The starting design was a 63-residue minibinder against bacterial phosphopantetheine adenylyltransferase. It sat with its first strand paired along a strand of the target and its first helix resting against a neighboring target helix.

Target sequence: MSRTAVYPGTFDPPTLGHMDIIGRAASMFDRLVVGVFTNSAKSPLFSIEERLAIMERETSGLNGRIEVRSAKGLLVDFAASVGAVTIVRGLRNASDFDYEAQMAGINGQLAPDIDTIFLVAEPRLQPISSTLVRDIARGGGSVAAFVTPAVAAELQSRLGA

Starting binder: MTAEEITEVYKRLTEKYPDYYLVEINLSNKGPVTFVFRYKDESGDEIIAHVTKDGEEYVIRRR

Modelled complex:
Amino acid sequence: MSRTAVYPGTFDPPTLGHMDIIGRAASMFDRLVVGVFTNSAKSPLFSIEERLAIMERETSGLNGRIEVRSAKGLLVDFAASVGAVTIVRGLRNASDFDYEAQMAGINGQLAPDIDTIFLVAEPRLQPISSTLVRDIARGGGSVAAFVTPAVAAELQSRLGA
Amino acid sequence: MTAEEITEVYKRLTEKYPDYYLVEINLSNKGPVTFVFRYKDESGDEIIAHVTKDGEEYVIRRR
């Protein structure tokens, strides 16, 4: 039985923490769908089209069957639409867990046949958030420790003068 | 299990195994919740805790 998982995120931009989770999830399932969610509440640094292109490039070198798709609406509806049996969520630290556990409980009520798995980033990657990356880049700092070289170049191109 | 119960188990296990770090939580809607901890070194030593809906805990050590 082929098992599909979804990994949702905004990926604005993707971080090494995201890539760690994607690589691990791709090894655990027959198919991983990376769902790039449109964030209507905030102005993204990269457009949805740019984030899709970035994610397609960044995942192309990883082992496994990985698809990148734009997503919107309820996560459980997106997961069902691609035939997923599992939602993968990343955890960076303990403070994220209360919120993520609550959301997983709600998703389990909405879609009892779709399980949730949390993957915790390696300790060295845990402080890395897209918000932190954007803040450092806007301030002129190096993000080389937090993103791939290609993503660092994209940030420099977008934010450099 | 409720989100509150899952959070309490997470905190308790993290305190119980301070030289391990959490790498995975599997929230099965139909089976036990599973927590996987890995030792901080590169040994590959893991602790796997299965927690049933009745609150029973089964712990396996895996290298």

All structures and binding outcomes here were computational estimates, and none was measured in the lab.

Binder V23, I25 and L27 made backbone hydrogen bonds to target V120, F118 and T116, respectively. Binder L22, E24 and N26 lay against target V120, L119 and I117. On the binder's helix, A3 met target A101 and Q102, while I6, T7 and Y10 joined I25 around target F97. Just past the strand, binder N29 hydrogen-bonded to target P112, I114 and D115, and binder K30 formed a salt bridge with target D113. Each round mutated the best binder so far, called the reference, and was compared with it.

Round 1, E24→Q, was superior to the starting design by the score and became the reference. Both glutamate and glutamine rested on target L119 from this strand position. The mutation kept the side chain's shape while removing its charge, and a neutral amide was probably easier to accommodate beside a leucine.

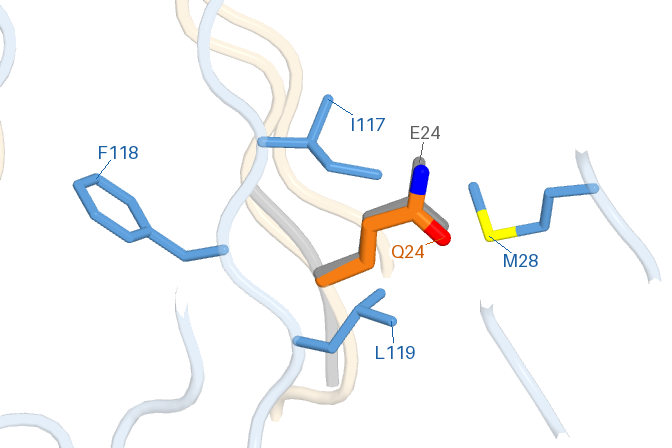
E24→Q beside target M28, I117, F118 and L119, with the old side chain in gray, the new one in orange and target residues in blue. In every panel, a dashed line is a polar contact in that particular model; the discussion ignores those that don't recur across predictions.

Round 2 tried V23→I + I25→Y, which was computed to be strongly unfavorable. In the reference, the backbone of binder V23 bonded to target R24 and V120, and binder I25 fitted against target F97 and F118. The mutant could not be placed reliably, so there were no new contacts to read. Extra bulk may have crowded the paired strands, though neither mutation was tested alone.

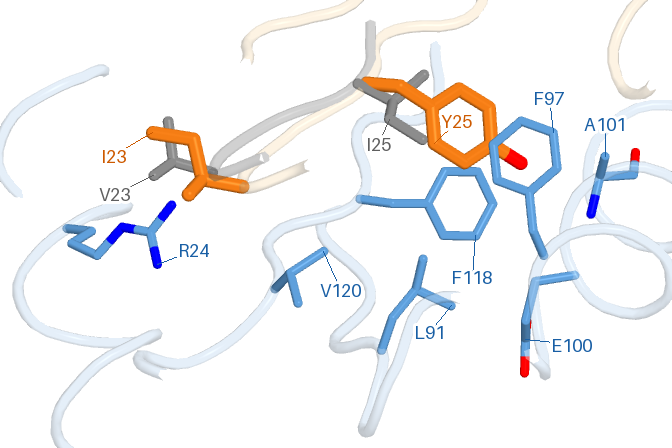
V23→I and I25→Y with target residues including R24, F97, F118 and V120.

In round 3, Y21→L + L27→M was computed to be favorable, and both mutations were kept. At one end of the binder strand, position 21 only grazed target P123 before and after. At the other, M27 retained leucine's backbone bond to target T116 and its contact with F118, and also reached target A101 and A104. Flexible methionine plausibly filled the space beside those small alanines better, although a contribution from L21 could not be excluded.

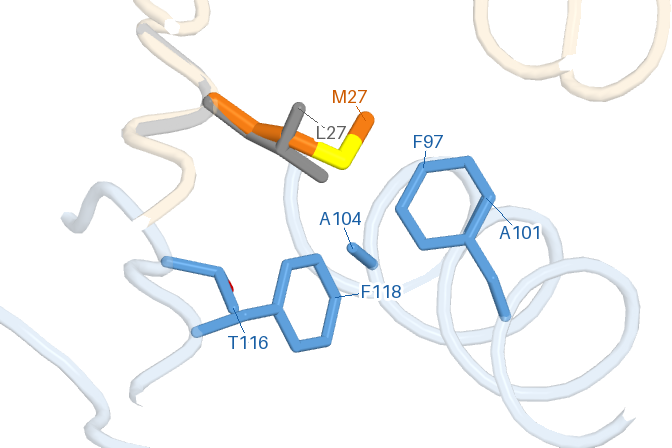
L27→M among target F97, A101, A104, T116 and F118.

E4→K + K11→I, in round 4, was superior by the score and was carried forward. Both sites lay on the binder's first helix. Position 4 had no lasting target contact with either residue, whereas I11 brushed target A94, which the lysine had not steadily done. Binder Y10 also gained a hydrogen bond to the backbone of A94. The helix may have settled more closely, but the credit could not be divided between the mutations.

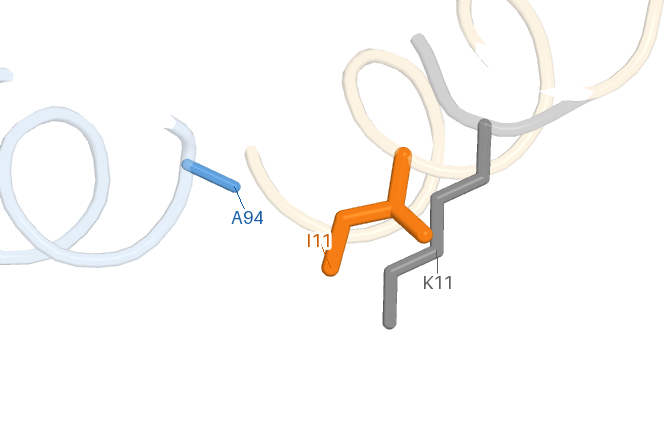
K11→I next to target A94.

Round 5 made the single mutation K53→S, and it was far inferior by the score. Neither residue at this binder loop position held a contact with the target. Elsewhere, binder T7 left target F97 and binder Y10 lost its bond to target A94, while binder R38 gained a salt bridge to target E122. The effect was presumably indirect, since local contacts did not explain it.

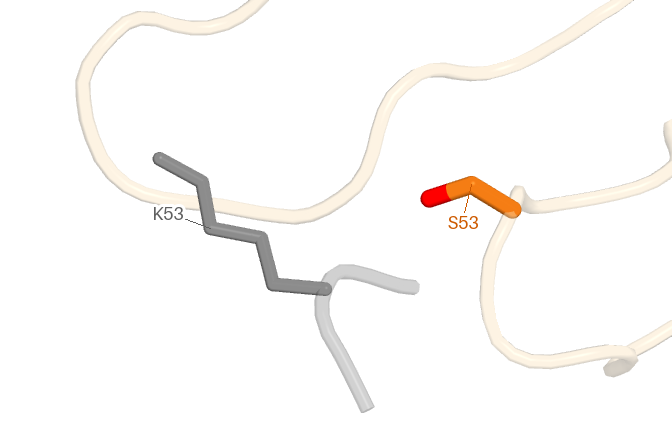
K53→S, with the old binder laid onto the new pose and no target residue near enough to draw.

In round 6, V23→T + D45→N was computed to be very unfavorable. Binder T23 preserved the backbone bonds to target R24 and V120, and loop position 45 stayed out of the interface. Binder T7 and Y10 lost the same interactions as in round 5, and binder N29 gave up a hydrogen bond to target D115 while gaining contact with G108 and P112. Threonine replaces one of valine's methyl groups with a hydroxyl, which may have suited the spot beside target V120 poorly, but D45→N could also have mattered.

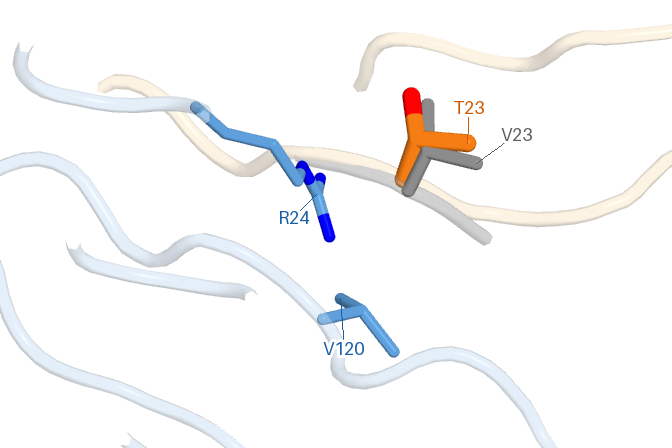
V23→T beside target R24 and V120.

Round 7, L22→F, came out far inferior to the reference by the score. The leucine had leaned on target V120 from the binder strand, and with phenylalanine no dependable binding pose was predicted. Because this mutation came alone, it suggested that hydrophobicity was not enough here, and that the larger, rigid ring disturbed either the interface or the binder's own packing.

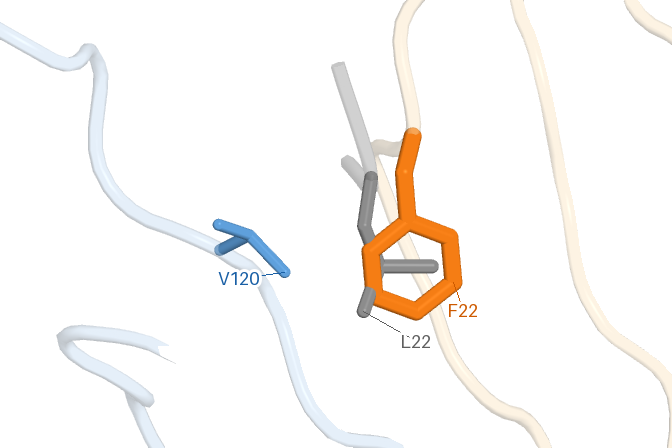
L22→F next to target V120.

Round 8 combined Y10→W + N26→P and was computed to be highly unfavorable. Binder Y10 had touched target A94 and F97 and bonded to the A94 backbone, while binder N26 had rested on target I117. The mutant's placement was too uncertain to interpret. Proline was a reasonable suspect, since it lacks a backbone NH and fits badly within a strand, but the tryptophan may have shared the blame.

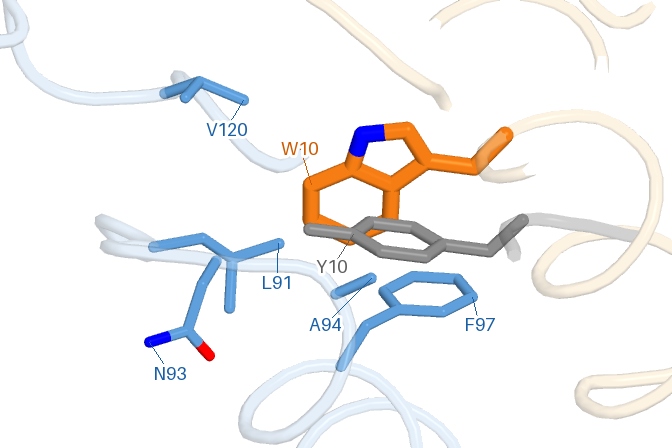
Y10→W with target L91, N93, A94, F97 and V120.

With Y10→F + V23→T, round 9 was much inferior by the score. Without the hydroxyl, binder F10 could not hydrogen-bond to target A94; it still touched that residue but no longer met F97. Binder T23 kept both backbone bonds. Looser helix packing, a more polar strand residue, or both could have accounted for the drop.

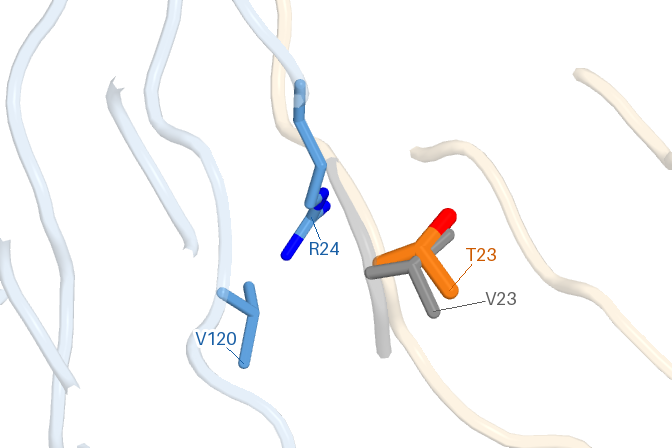
V23→T shown with target R24 and V120.

Round 10 introduced L21→E + N29→S, a pair computed to be strongly unfavorable. Binder L21 sat against target P123 in this reference, and glutamate only skimmed it. Binder S29 kept the bond to the target P112 backbone and touched G108, but lost asparagine's bonds to I114 and D115. Binder S28 picked up a bond to D115, while binder Y10 lost its bond to target A94 and its contact with F97. Serine was probably too short to reproduce the loop's network, though the new charge at position 21 may also have hurt.

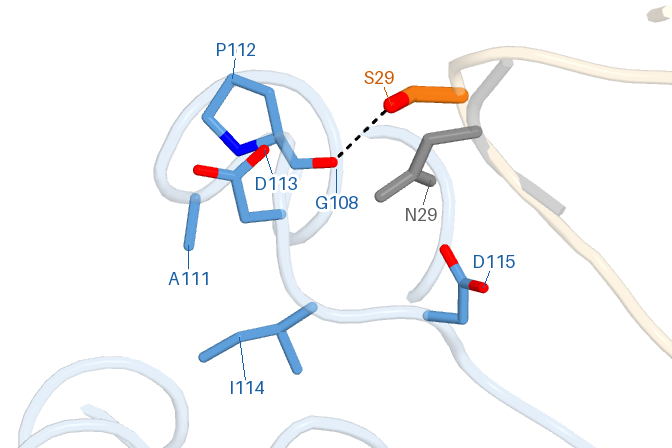
N29→S beside target G108 and the stretch from A111 to D115.

In round 11, I6→L + S28→P was superior by the score and became the reference. Binder L6 lay on target F97 as isoleucine had, and P28 lightly touched target D115 and T116, where serine had grazed only D115. Binder T7 shifted from target F97 to A94, and binder I11 settled against A94 too. The hydrogen bond from binder Y10 to A94 and the salt bridge from binder K30 to target D113 both disappeared, so neither seemed essential. Proline may have stiffened the loop leading into N29, or leucine may have reseated the helix.

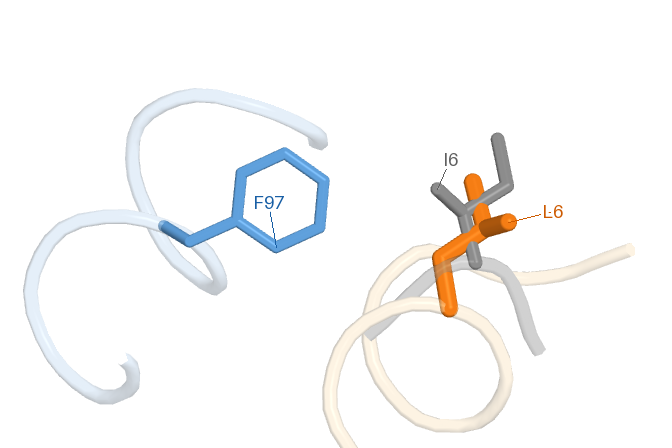
I6→L against target F97.

Y10→I alone, in round 12, was computed to be very unfavorable. The binder's tyrosine had spanned target N93, A94 and F97, whereas isoleucine reached only F97. Along the same helix, binder A3 exchanged target A101 and Q102 for D98, and binder T7 lost target A94. The shorter, beta-branched side chain apparently could not hold the helix in the same position.

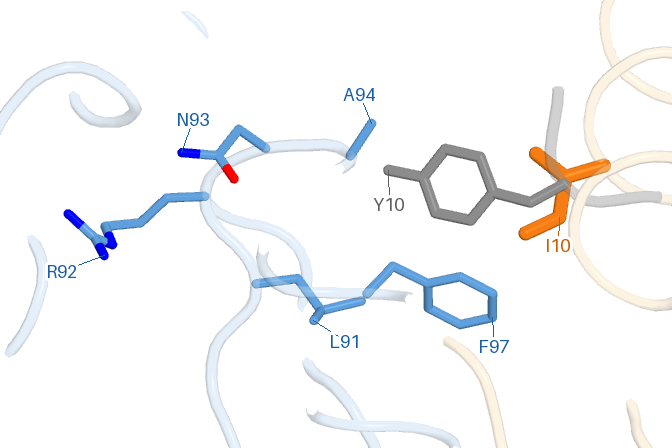
Y10→I near target L91, R92, N93, A94 and F97.

Round 13 applied Y10→F + V23→T to the newer reference, and the result was far inferior by the score. Binder T23 maintained the backbone bonds, but F10 had no persistent target contact, and binder A3 and T7 lost their hold on target A101, Q102 and A94. Since this reference already lacked the Y10 hydrogen bond, losing that bond could not explain the pair's poor showing in both backgrounds.

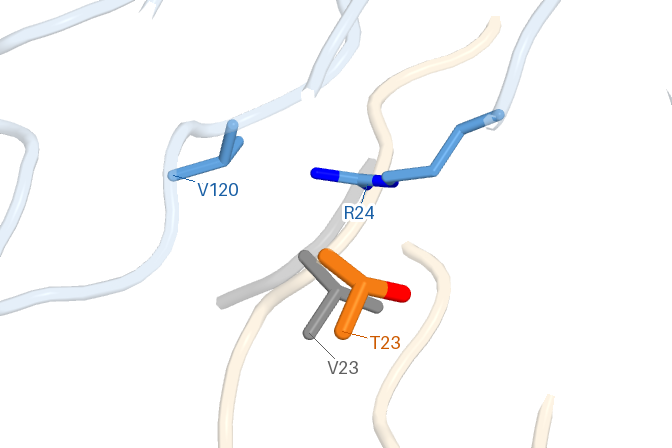
V23→T alongside target R24 and V120.

Round 14, D54→N, was computed to be about neutral, and the reference stayed as it was. Neither aspartate nor asparagine engaged the target from this binder loop, so the charge seemed to matter little. Its neighbor K53 had been sensitive to mutation despite also lacking contacts, so lying outside the interface was an unreliable guide to tolerance.

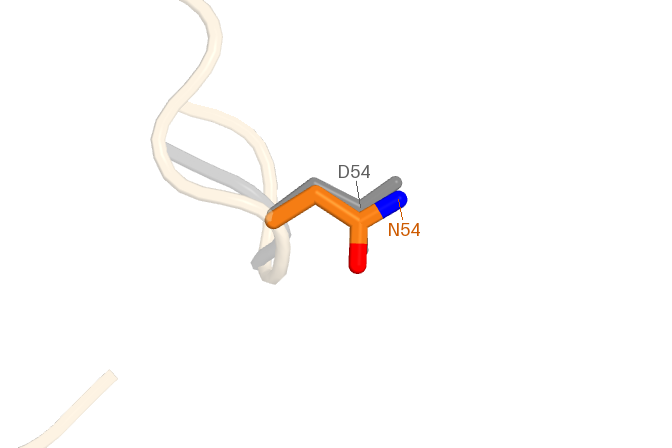
D54→N, with no target residue close enough to be shown.

In round 15, Q24→M was inferior by the score. Methionine kept the contact with target L119 and added one with target M28, but binder N26 came away from target I117 and binder T7 from target A94. Together with round 1, this suggested that the site preferred a neutral, polar side chain to either an acidic or a greasy one.

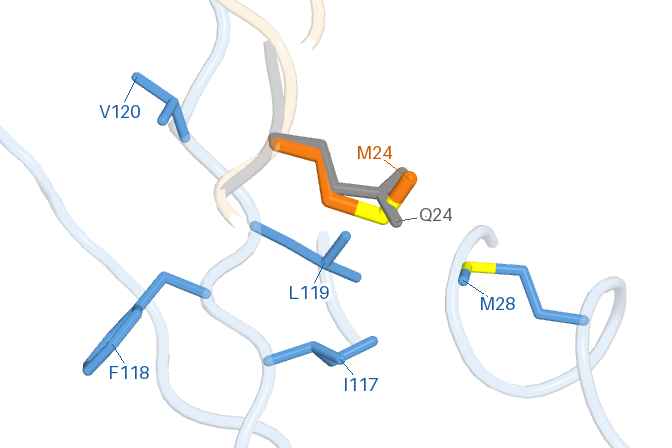
Q24→M with target M28 and the strand from I117 to V120.

Round 16 paired Y10→W + V23→I and was computed to be strongly unfavorable. Binder W10 covered target N93, A94 and F97 as tyrosine had and extended to L91, while binder I23 kept the backbone bonds. Target D98 lost binder T7 and instead met A3 and the backbone of K4. The contacts did not readily explain so large a drop, though either bigger side chain might have strained the fit.

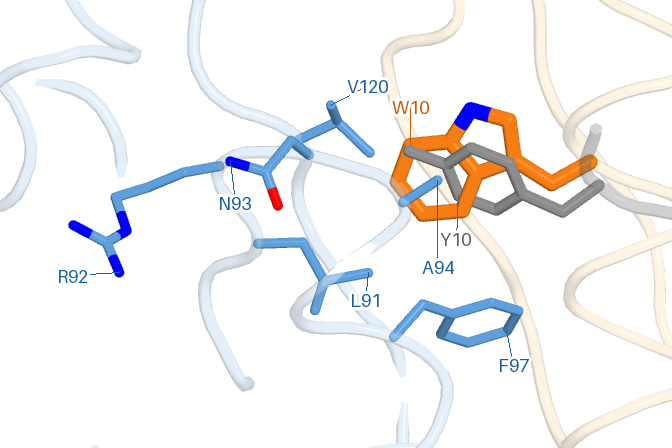
Y10→W among target L91, R92, N93, A94, F97 and V120.

N29→K, in round 17, was inferior by the score. The binder's asparagine had bonded to the backbones of target P112 and I114, and to D115 through both its side chain and its backbone. Lysine lay along target P112 and D113 and bonded to the D113 backbone instead. A long, charged chain was apparently a poor substitute for a compact amide that can both donate and accept hydrogen bonds, even with acidic residues nearby.

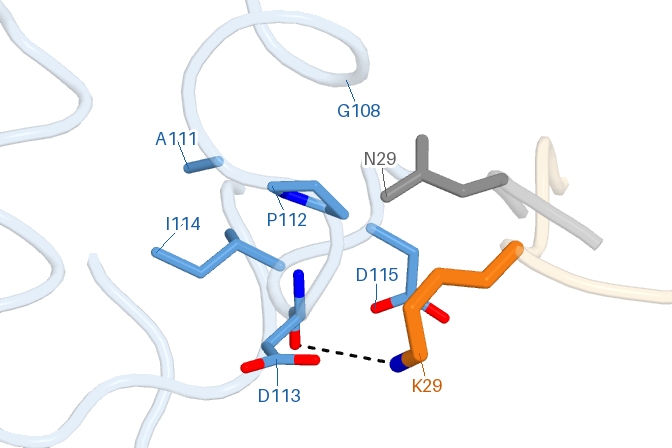
N29→K beside target G108 and residues A111 through D115.

The best design overall was the one from round 11, far superior to the start by the score and with a confidently predicted interface. It carried E4→K + I6→L + K11→I + Y21→L + E24→Q + L27→M + S28→P.

Final binder: MTAKELTEVYIRLTEKYPDYLLVQINMPNKGPVTFVFRYKDESGDEIIAHVTKDGEEYVIRRR

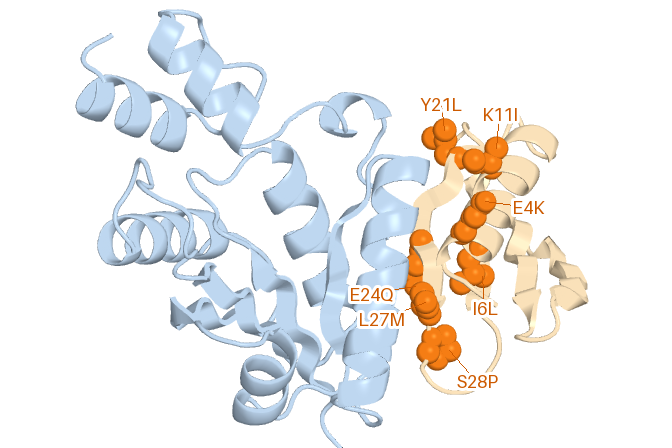
The whole final complex, with the target in pale blue, the binder in pale orange and side chains that differ from the start as orange spheres.

The predictions favored a binder strand paired with target T116, F118 and V120 through positions 27, 25 and 23. Its preferred side chains were moderately sized and nonpolar at L22, V23 and I25, with a neutral amide at 24 beside target L119 and a flexible methionine at 27 reaching target A101 and A104. On the binder helix, they favored tyrosine at 10 across target N93, A94 and F97, supported by aliphatic residues at 6 and 11. In the binder loop, they favored asparagine at 29, preceded by proline, for hydrogen bonding to target P112, I114 and D115. Single mutations backed the choices at 10, 22, 24 and 29, while the others rested on pairs.

The changes to avoid, by the same predictions, were an aromatic ring at binder position 22, replacement of Y10 or N29, and serine in place of K53. Less certainly, so were threonine or isoleucine at 23, tyrosine at 25 and proline within the strand. Extra contacts alone did not ensure better predicted binding: the salt bridge from binder R38 to target E122 was gained only in inferior variants, and M24 and W10 both touched more of the target in designs that lost to the reference.